# Design review: an antibody Fv against a Rieske domain-containing protein

A leucine in a loop of the target, a Rieske domain-containing protein from Actinomycetota, is the landmark of this site. The heavy chain of the starting antibody Fv gathers around that leucine and its neighbors, while the light chain faces a patch rich in arginine and lysine.

Target sequence: MIEVGSLDDFPPRTVTVVPAAGVEVGIVRWDGDDVYALRNVCPHALGPVCAGRLGPKIVAPRGDPMGLDVDESCPVIACAWHGWEFDVRTGQAVWPDGRMRVKTYPARVVRGRVVVALDRTDVDPGPAVEP

Starting design: VH: EVQLQESGPSLVKPSQTLSLTCSVTGDSISGNAWSWIRKFPGNKLEYMGYIFDPRYIFYHPSLKSRISITRDTSKNQYYLQLNSVTTEDTATYYCARGNLDYWGQGTSVTVSS VL: DIVLTQSPATLSVTPGDSVSLSCRASQSVEFDLHWYQQKSHESPRLLIKYADSLESGIPSRFSGSGSGTDFTLSINSVETEDFGMYFCQQDDDLPITFGGGTKLEIK

Modelled complex:
């Protein structure tokens, strides 16, 4: 587990790039203590995915493809270069569909500090454990 | 169709700098990463690094002290420099688009006195 | 670095045989495992991305399977143009790494 800063260093509804363990990591703060961590590399073209646009997932109402709604529970980052969109919580592509994935890391808030686990595992991502 | 072509010397002396050029046609090098890979005798492939733009570069940790990858968007080219070569740097060098879907044909480089 | 171990190192077959090539990762790469073919005097060609997604223009006799640490490339009814080297590659973590290769050769 690596501490990357105070929660106050990460404005709500933003992604902040920090260096950690030899790579760039994007810290997404959504609402309150909801934090997520992404490797700053888009899997499509290897560009800086965290330079992209963060927002809630755009959904279409059933039966109205011209309508727009949002899922405020699903933060999405859109790569600025080719418009690929990724679910920040899982890293999975939400548009276009497929197995393309941004690498994610467990992240959590501990006593007002943001901590990130940068080691690889074959278990599902979960809350960061306190070191 | 995206095409990549390596060019540079086929023979380099030990302690010198290996310099290679990748010329890209059919795509702009802006907006994508561009990689260098080498294949040693014995068919071992090593990923050397990529450049997306001058601020976003990755180098393999074992090469970090002596590798430089740069680009020139006006020429649609990107470059490899590998300093202080030894005979262990003898390999076929490939340029490739960042997700490794398009490769150049490769250029054989021998490091020898 | 994630180590990818391919087996067997060499596979000698007669055209028409069906074969399986193994790639094992030193830690989970989830589905971020890709397969390449390299014939003599050619550059590598992408066959399969994300473990099981066949690249456009690749014959359907090629297929991939697996996730996590264990992956398989299968070739149904090997054809004479299939002989050459096969490499797996992961990009789940940096640096990107390749397996040591399997040579598919005529018996």
């Amino acid at each position: 587990m690596i501490e990357v800063g105070s929660l106050d260093d990460f404005p709500p509804r933003t992604v902040t790039v920090v260096p950690a363990a030899g790579v760039e990591v994007g810290i997404v703060r959504w609402d309150g203590d909801d934090v997520y961590a992404l490797r700053n590399v888009c899997p499509h073209a290897l560009g800086p995915v965290c330079a992209g646009r963060l927002g809630p997932k755009i959904v279409a109402p059933r039966g109205d493809p011209m309508g727009l709604d949002v899922d405020e529970s699903c933060p999405v980052i859109a790569c600025a270069w080719h418009g690929w969109e990724f679910d920040v919580r899982t890293g999975q592509a939400v548009w276009p569909d497929g197995r393309m994935r941004v690498k994610t890391y467990p992240a959590r808030v501990v006593r007002g500090r943001v901590v990130v686990a940068l080691d690889r595992t074959d278990v599902d991502p979960g809350p960061a454990v306190e070191p | 169709e995206v095409q990549l072509q390596e060019s540079g010397p086929s023979l380099v002396k030990p302690s010198q700098t290996l310099s290679l050029t990748c010329s890209v046609t059919g795509d702009s090098i802006s907006g994508n990463a561009w990689s260098w890979i080498r294949k040693f005798p014995g068919n071992k492939l090593e990923y050397m690094g990529y450049i997306f733009d001058p601020r976003y570069i990755f180098y393999h940790p074992s090469l970090k002290s002596r590798i430089s990858i740069t680009r020139d968007t006006s020429k649609n080219q990107y470059y490899l420099q590998l300093n202080s070569v030894t005979t262990e740097d003898t390999a076929t060098y490939y340029c490739a688009r960042g997700n490794l879907d398009y490769w150049g044909q490769g250029t054989s480089v021998t490091v020898s006195s | 670095d994630i180590v990818l171990t391919q087996s067997p190192a060499t596979l000698s077959v007669t055209p028409g045989d069906s074969v399986s090539l193994s790639c094992r990762a030193s830690q989970s790469v989830e589905f971020d495992l890709h397969w390449y073919q390299q014939k003599s005097h050619e550059s590598p060609r992408l066959l399969i991305k994300y473990a099981d997604s066949l690249e456009s223009g690749i014959p359907s006799r090629f297929s991939g399977s697996g996730s996590g640490t264990d992956f398989t490339l299968s070739i149904n009814s090997v054809e004479t143009e299939d002989f050459g080297m096969y490499f797996c590659q992961q990009d789940d973590d940096l640096p990107i790494t390749f397996g040591g290769g399997t040579k598919l050769e005529i018996k």

All structures and changes in binding described here come from computation, not measurement. Numbering runs sequentially along each chain and follows no antibody scheme.

## 1. Light-chain D to Q at position 93

This swap would seem to leave predicted affinity for the target far lower. Light-chain D93, in CDR-L3, forms a salt bridge with target R39, and the glutamine variant cannot be placed reliably on the target. Glutamine can donate and accept hydrogen bonds but has no charge, so losing an acid beside a basic patch is the likely cause. The starting sequence remains the working design.

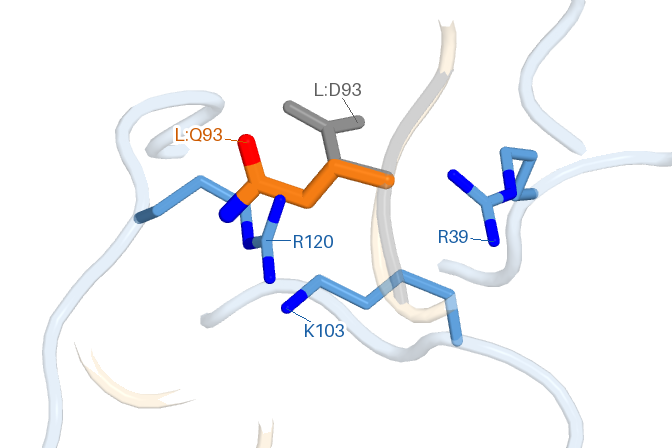
Light-chain D to Q at position 93, laid onto the earlier pose, with the old side chain gray, the new one orange and target R39, K103 and R120 blue. Dashes in these pictures mark polar contacts in a single prediction; the text goes by what most predictions agree on, which may be fewer bonds.

## 2. Heavy-chain N to P at position 99

Applied to this binder, the swap yields a looser predicted complex. Heavy-chain N99, in CDR-H3, hydrogen-bonds to the backbone of target H44, whereas the proline variant has no dependable pose. Proline lacks the side-chain amide and restricts the loop's backbone, and either may be costly in this sequence context. The working design is unchanged.

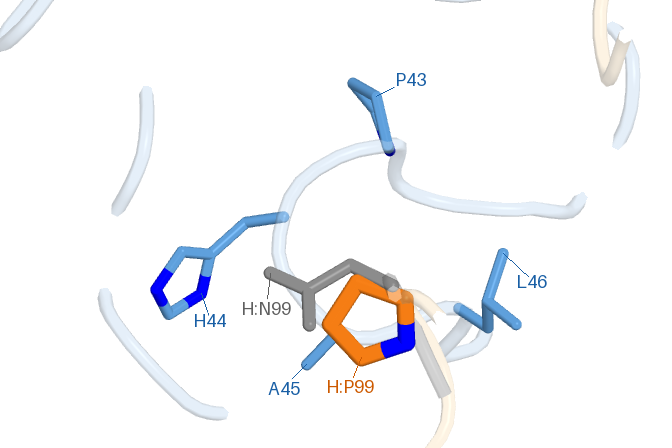
Heavy-chain N to P at position 99, with target P43, H44, A45 and L46.

## 3. Heavy-chain A to G at position 33

The model reports improved binding for this swap. Heavy-chain A33, in CDR-H1, makes a backbone-to-backbone hydrogen bond with target A45 and rests against target L46. Glycine keeps the bond and gives up the L46 contact, and the pose shifts. Removing the methyl group may let the loops settle together more comfortably, which could outweigh the lost packing. The swap enters the working design.

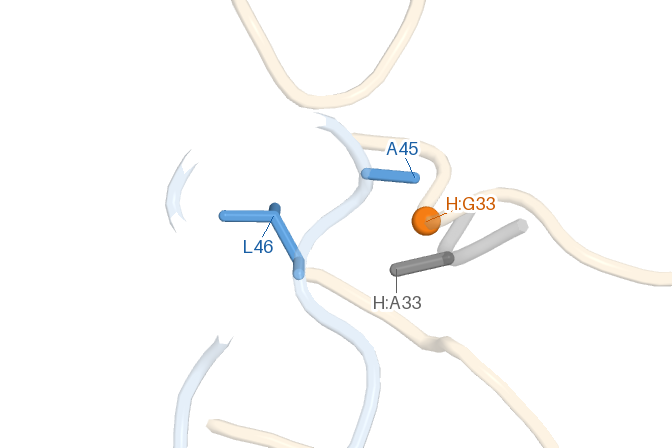
Heavy-chain A to G at position 33, with target A45 and L46.

## 4. Heavy-chain G to F at position 33

In the computational screen, this swap is predicted to weaken binding sharply. Heavy-chain G33 bonds through its backbone to target A45, and with phenylalanine no convincing pose emerges. Where main chains approach this closely, there is probably no room for a ring. That fits the order seen here, glycine ahead of alanine and phenylalanine far behind glycine, so G33 stays.

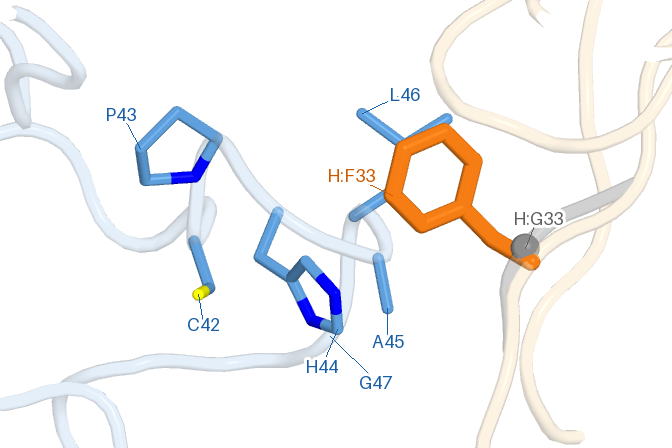
Heavy-chain G to F at position 33, laid onto the earlier pose beside the target stretch from C42 to G47.

## 5. Heavy-chain F to H at position 58

Predicted affinity appears to stay about where it was. Neither phenylalanine nor histidine at this CDR-H2 position holds a lasting contact with the target, so a more polar ring presumably has little to gain or lose. The working design keeps phenylalanine.

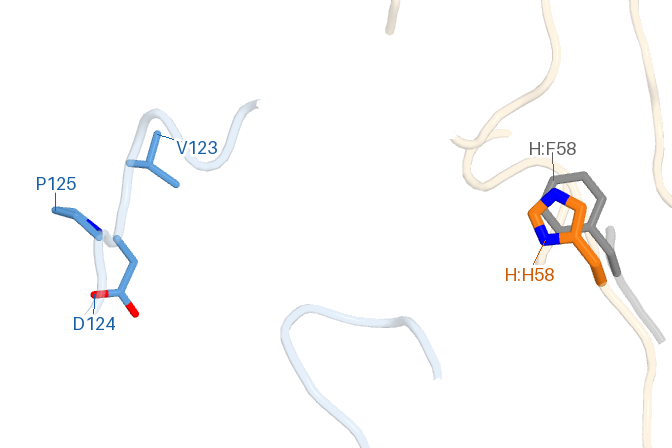
Heavy-chain F to H at position 58, with target V123, D124 and P125.

## 6. Heavy-chain F to Y at position 52 and light-chain E to D at position 30

Together these swaps yield a looser binder in the model. Heavy-chain F52, in CDR-H2, lies against target L46, G47, P48 and W81, and tyrosine keeps all but W81. In CDR-L1, the shorter light-chain D30 preserves the salt bridge to target R101 and also packs against it. Elsewhere, heavy-chain N99 loses its bond to the target H44 backbone, and light-chain D92 no longer packs against target K103.

The added hydroxyl may suit the nonpolar patch poorly, or the shorter acid may pull the interface out of register. This design cannot separate the two, and neither swap is kept.

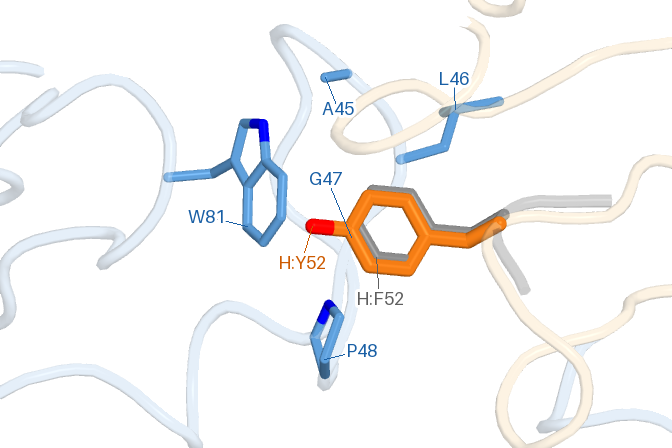
Heavy-chain F to Y at position 52, with target L46, G47, P48 and W81.

## 7. Heavy-chain D to N at position 53 and F to I at position 58

The computed result for this pair is severely impaired binding. Neither original CDR-H2 residue touches the target consistently, yet the variant has no trustworthy pose. The contacts do not explain the loss. A change in loop shape or charge is possible, but neither swap can be singled out, and both are dropped.

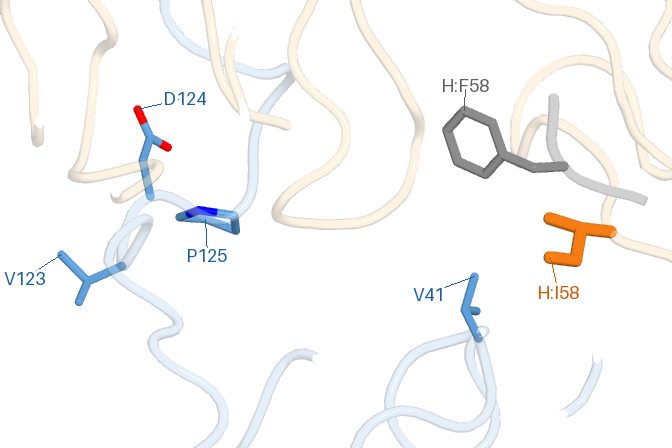
Heavy-chain F to I at position 58, with target V41, V123, D124 and P125.

## 8. Heavy-chain I to Y at position 57

This swap is predicted to leave binding essentially unchanged. Heavy-chain I57, in CDR-H2, has no persistent partner on the target, and the larger tyrosine finds none either. Extra aromatic surface probably offers little unless it meets the target. Isoleucine stays.

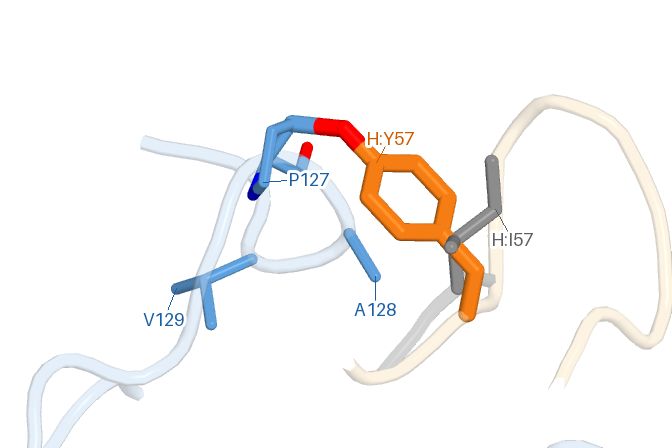
Heavy-chain I to Y at position 57, with target P127, A128 and V129.

## 9. Heavy-chain N to W at position 32

It would seem that this swap leaves modelled affinity higher. Heavy-chain N32, in CDR-H1, touches only target A45, while tryptophan reaches target H44 and H82 as well. A broad, flat indole suits packing against histidines, and the wider coverage plausibly accounts for the gain. W32 joins G33 in the heavy chain of the working design.

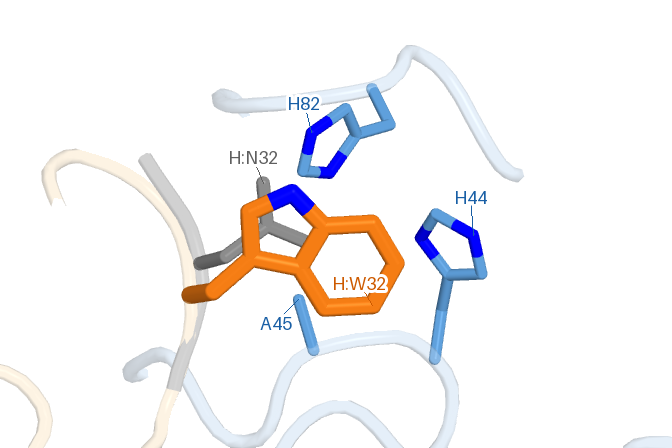
Heavy-chain N to W at position 32, with target H44, A45 and H82.

## 10. Light-chain E to D at position 30 and D to L at position 92

Applied to the working design, these swaps yield a binder expected to hold the target more loosely. Light-chain D30 again keeps the salt bridge with target R101 and adds packing against it. In CDR-L3, light-chain L92 retains the backbone hydrogen bond to target R39 but loses the aspartate's salt bridges with target R101 and K103.

A nonpolar side chain among positive charges is the natural suspect, although the swap at position 30 comes with it and may contribute. Neither is carried forward.

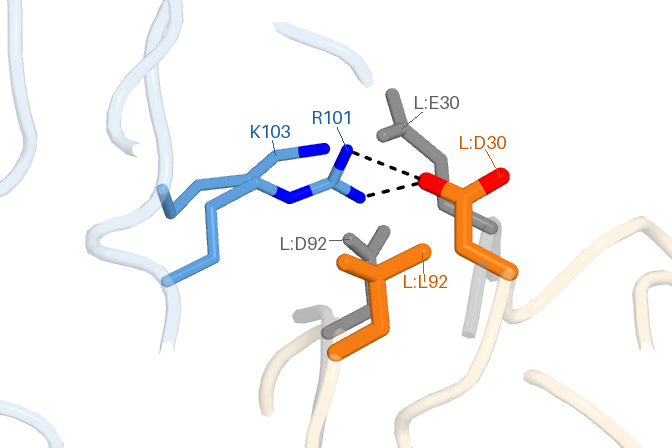
Light-chain D to L at position 92 and E to D at position 30, with target R101 and K103.

## 11. Light-chain F to Q at position 31

The model returns largely unaltered binding for this swap. Light-chain F31, in CDR-L1, leans on target R99, which glutamine only grazes. Meanwhile light-chain S53 gains a hydrogen bond to the same arginine, so a polar contact may offset the lost packing. The working design retains phenylalanine.

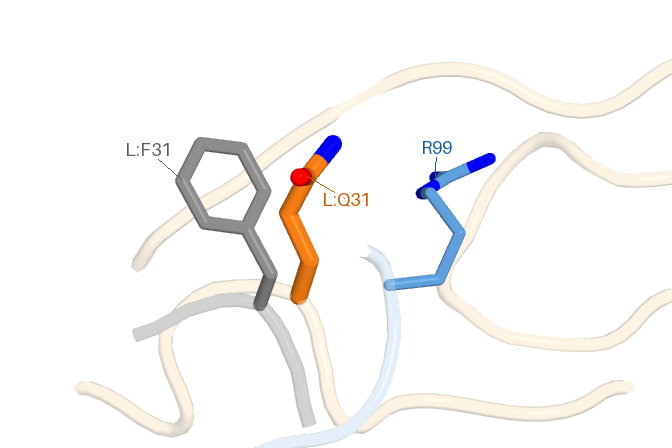
Light-chain F to Q at position 31, with target R99.

## 12. Heavy-chain Y to W at position 50 and N to P at position 99

In the screen, this pair is predicted to strengthen binding. Heavy-chain Y50, in CDR-H2, contacts target L46. Tryptophan keeps that contact, extends to target V41 and hydrogen-bonds to the L46 backbone. Heavy-chain P99 gives up the bond to the target H44 backbone and only brushes H44 and L46. Heavy-chain Y56 also gains a hydrogen bond to the backbone of target N40 and packing against target G47.

The indole, offering both nonpolar surface and a hydrogen-bond donor, is a plausible source of the gain, especially as proline alone fares worse in design 2. Tryptophan is not tested alone, however, so the credit belongs to the pair. Both enter the working design.

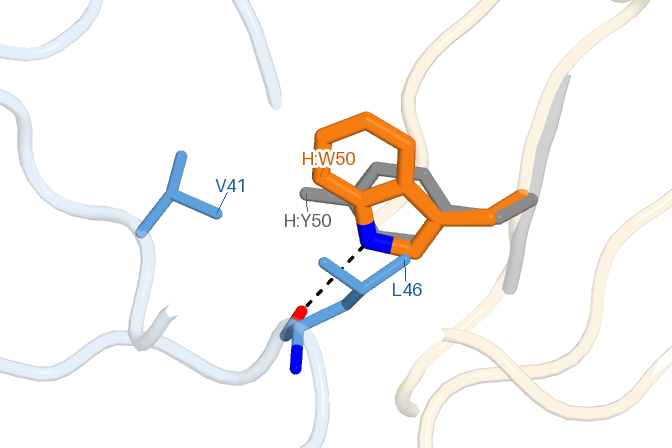
Heavy-chain Y to W at position 50, with target V41 and L46.

## 13. Light-chain D to L at position 91

This swap seems to leave computed affinity much as it was. Light-chain D91, in CDR-L3, hydrogen-bonds to target R39 through its backbone, and leucine does the same. Heavy-chain Y56 picks up packing against target N40, with no evident benefit. A main-chain contact can survive a change of side chain, which probably explains the tolerance. Aspartate stays.

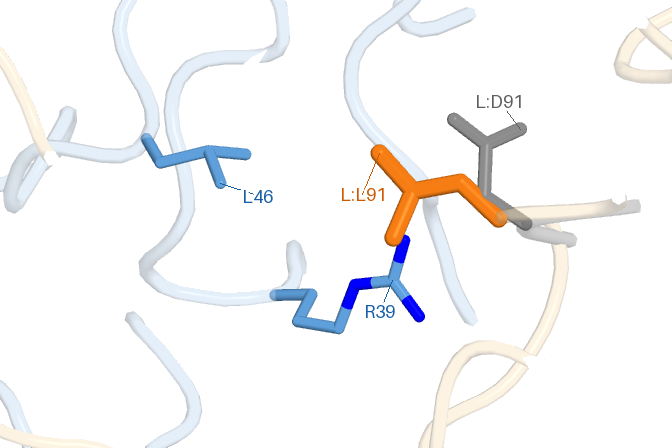
Light-chain D to L at position 91, with target R39 and L46.

## 14. Light-chain P to S at position 95

This swap yields a looser binder in the prediction. Neither residue at this CDR-L3 position makes a stable target contact, but with serine, heavy-chain W50 loses its hydrogen bond to the target L46 backbone. Proline's rigid ring may hold CDR-L3 in a shape that supports the neighboring heavy chain. The working design keeps it.

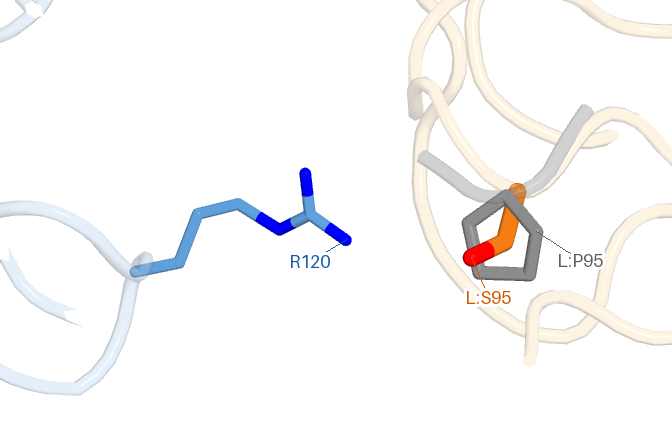
Light-chain P to S at position 95, with target R120.

## 15. Heavy-chain Y to L at position 56

The model's output for this swap is impaired binding. Heavy-chain Y56, in CDR-H2, covers target G47 and P48 and hydrogen-bonds to the backbone of target N40. Leucine preserves the packing but has no hydroxyl for that bond, and the bond from heavy-chain W50 to the target L46 backbone also disappears. Nonpolar contact alone appears insufficient here, and tyrosine stays.

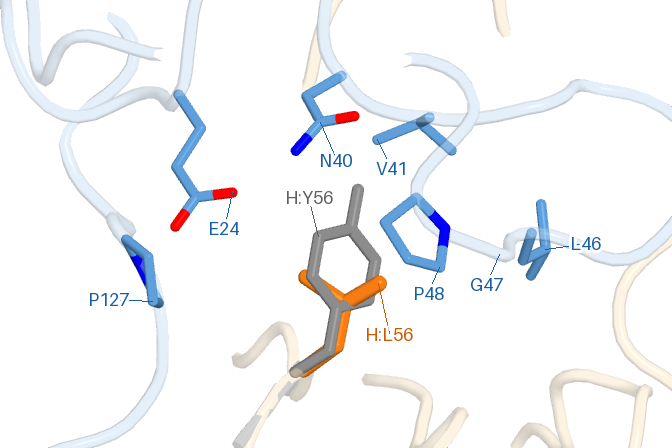
Heavy-chain Y to L at position 56, with target N40, L46, G47 and P48.

## 16. Heavy-chain W to M at position 32 and light-chain Y to D at position 50

These swaps are predicted to weaken binding greatly. Heavy-chain W32 spans target H44, A45 and H82, while light-chain Y50, in CDR-L2, sits against target R99 and M100. The variant gives no reliable pose from which to read new contacts. Removing aromatic surface from both chains may be too costly, even with a new acid near an arginine, but each swap's share is unknown. Neither is kept.

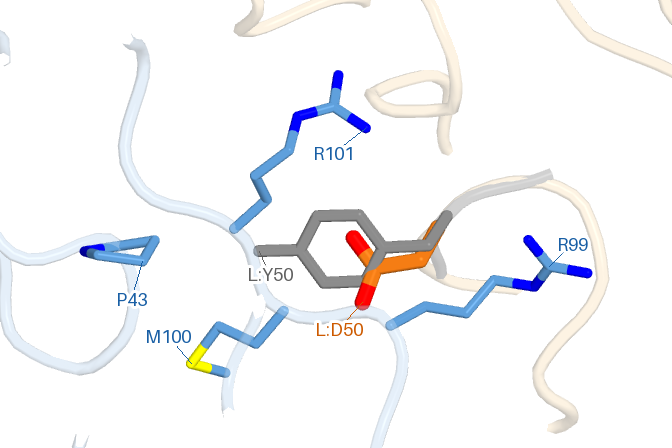
Light-chain Y to D at position 50, laid onto the earlier pose with target P43, R99, M100 and R101.

## The resulting design

Design 12 is the best overall, with far better predicted binding than the start and a confidently modelled interface. Its swaps all lie in the heavy chain: N to W at position 32, A to G at position 33, Y to W at position 50 and N to P at position 99.

Final sequence: VH: EVQLQESGPSLVKPSQTLSLTCSVTGDSISGWGWSWIRKFPGNKLEYMGWIFDPRYIFYHPSLKSRISITRDTSKNQYYLQLNSVTTEDTATYYCARGPLDYWGQGTSVTVSS VL: DIVLTQSPATLSVTPGDSVSLSCRASQSVEFDLHWYQQKSHESPRLLIKYADSLESGIPSRFSGSGSGTDFTLSINSVETEDFGMYFCQQDDDLPITFGGGTKLEIK

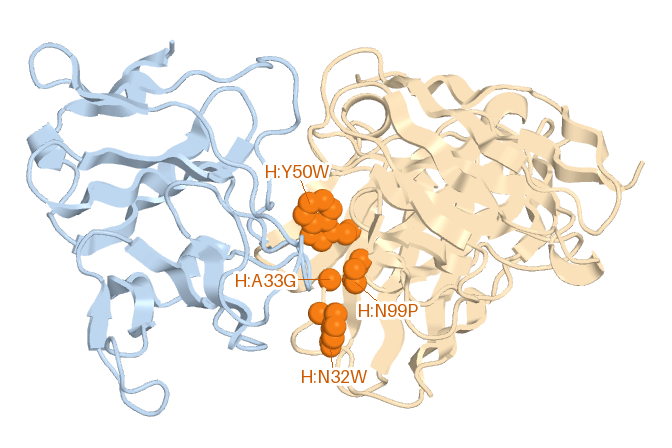
The whole final complex, with the target pale blue, the binder pale orange and side chains that differ from the start as orange spheres.

## What this target wants

Around target L46, the predictions favor aromatic side chains and a close backbone approach. Heavy-chain W32 covers target H44, A45 and H82, while heavy-chain G33, with no side chain to accommodate, bonds to the A45 backbone. Heavy-chain F52 supplies nonpolar packing from target L46 to P48 and against W81. Heavy-chain W50 and Y56 combine packing with hydrogen bonds to the target backbone, though the evidence for W50 comes only alongside heavy-chain P99.

On the basic patch, the predictions favor keeping the acids that form salt bridges. In the final model, light-chain E30 pairs with target R101, light-chain D52 with target R99 and light-chain D92 with target K103. Light-chain D93 pairs with target R120, having begun with R39. Target R39 is held by the backbones of light-chain D91 and D92 and by packing from light-chain L94. Light-chain Y50 and F31 rest against target R99, with glutamine tolerated at position 31, as leucine is at light-chain position 91.

The predictions disfavor bulk at heavy-chain position 33, leucine in place of heavy-chain Y56, a neutral amide in place of light-chain D93 and serine in place of light-chain P95. Residues without direct contacts also deserve care: single swaps at heavy-chain positions 57 and 58 bring no predicted gain, and the paired swap at positions 53 and 58 brings a large predicted loss.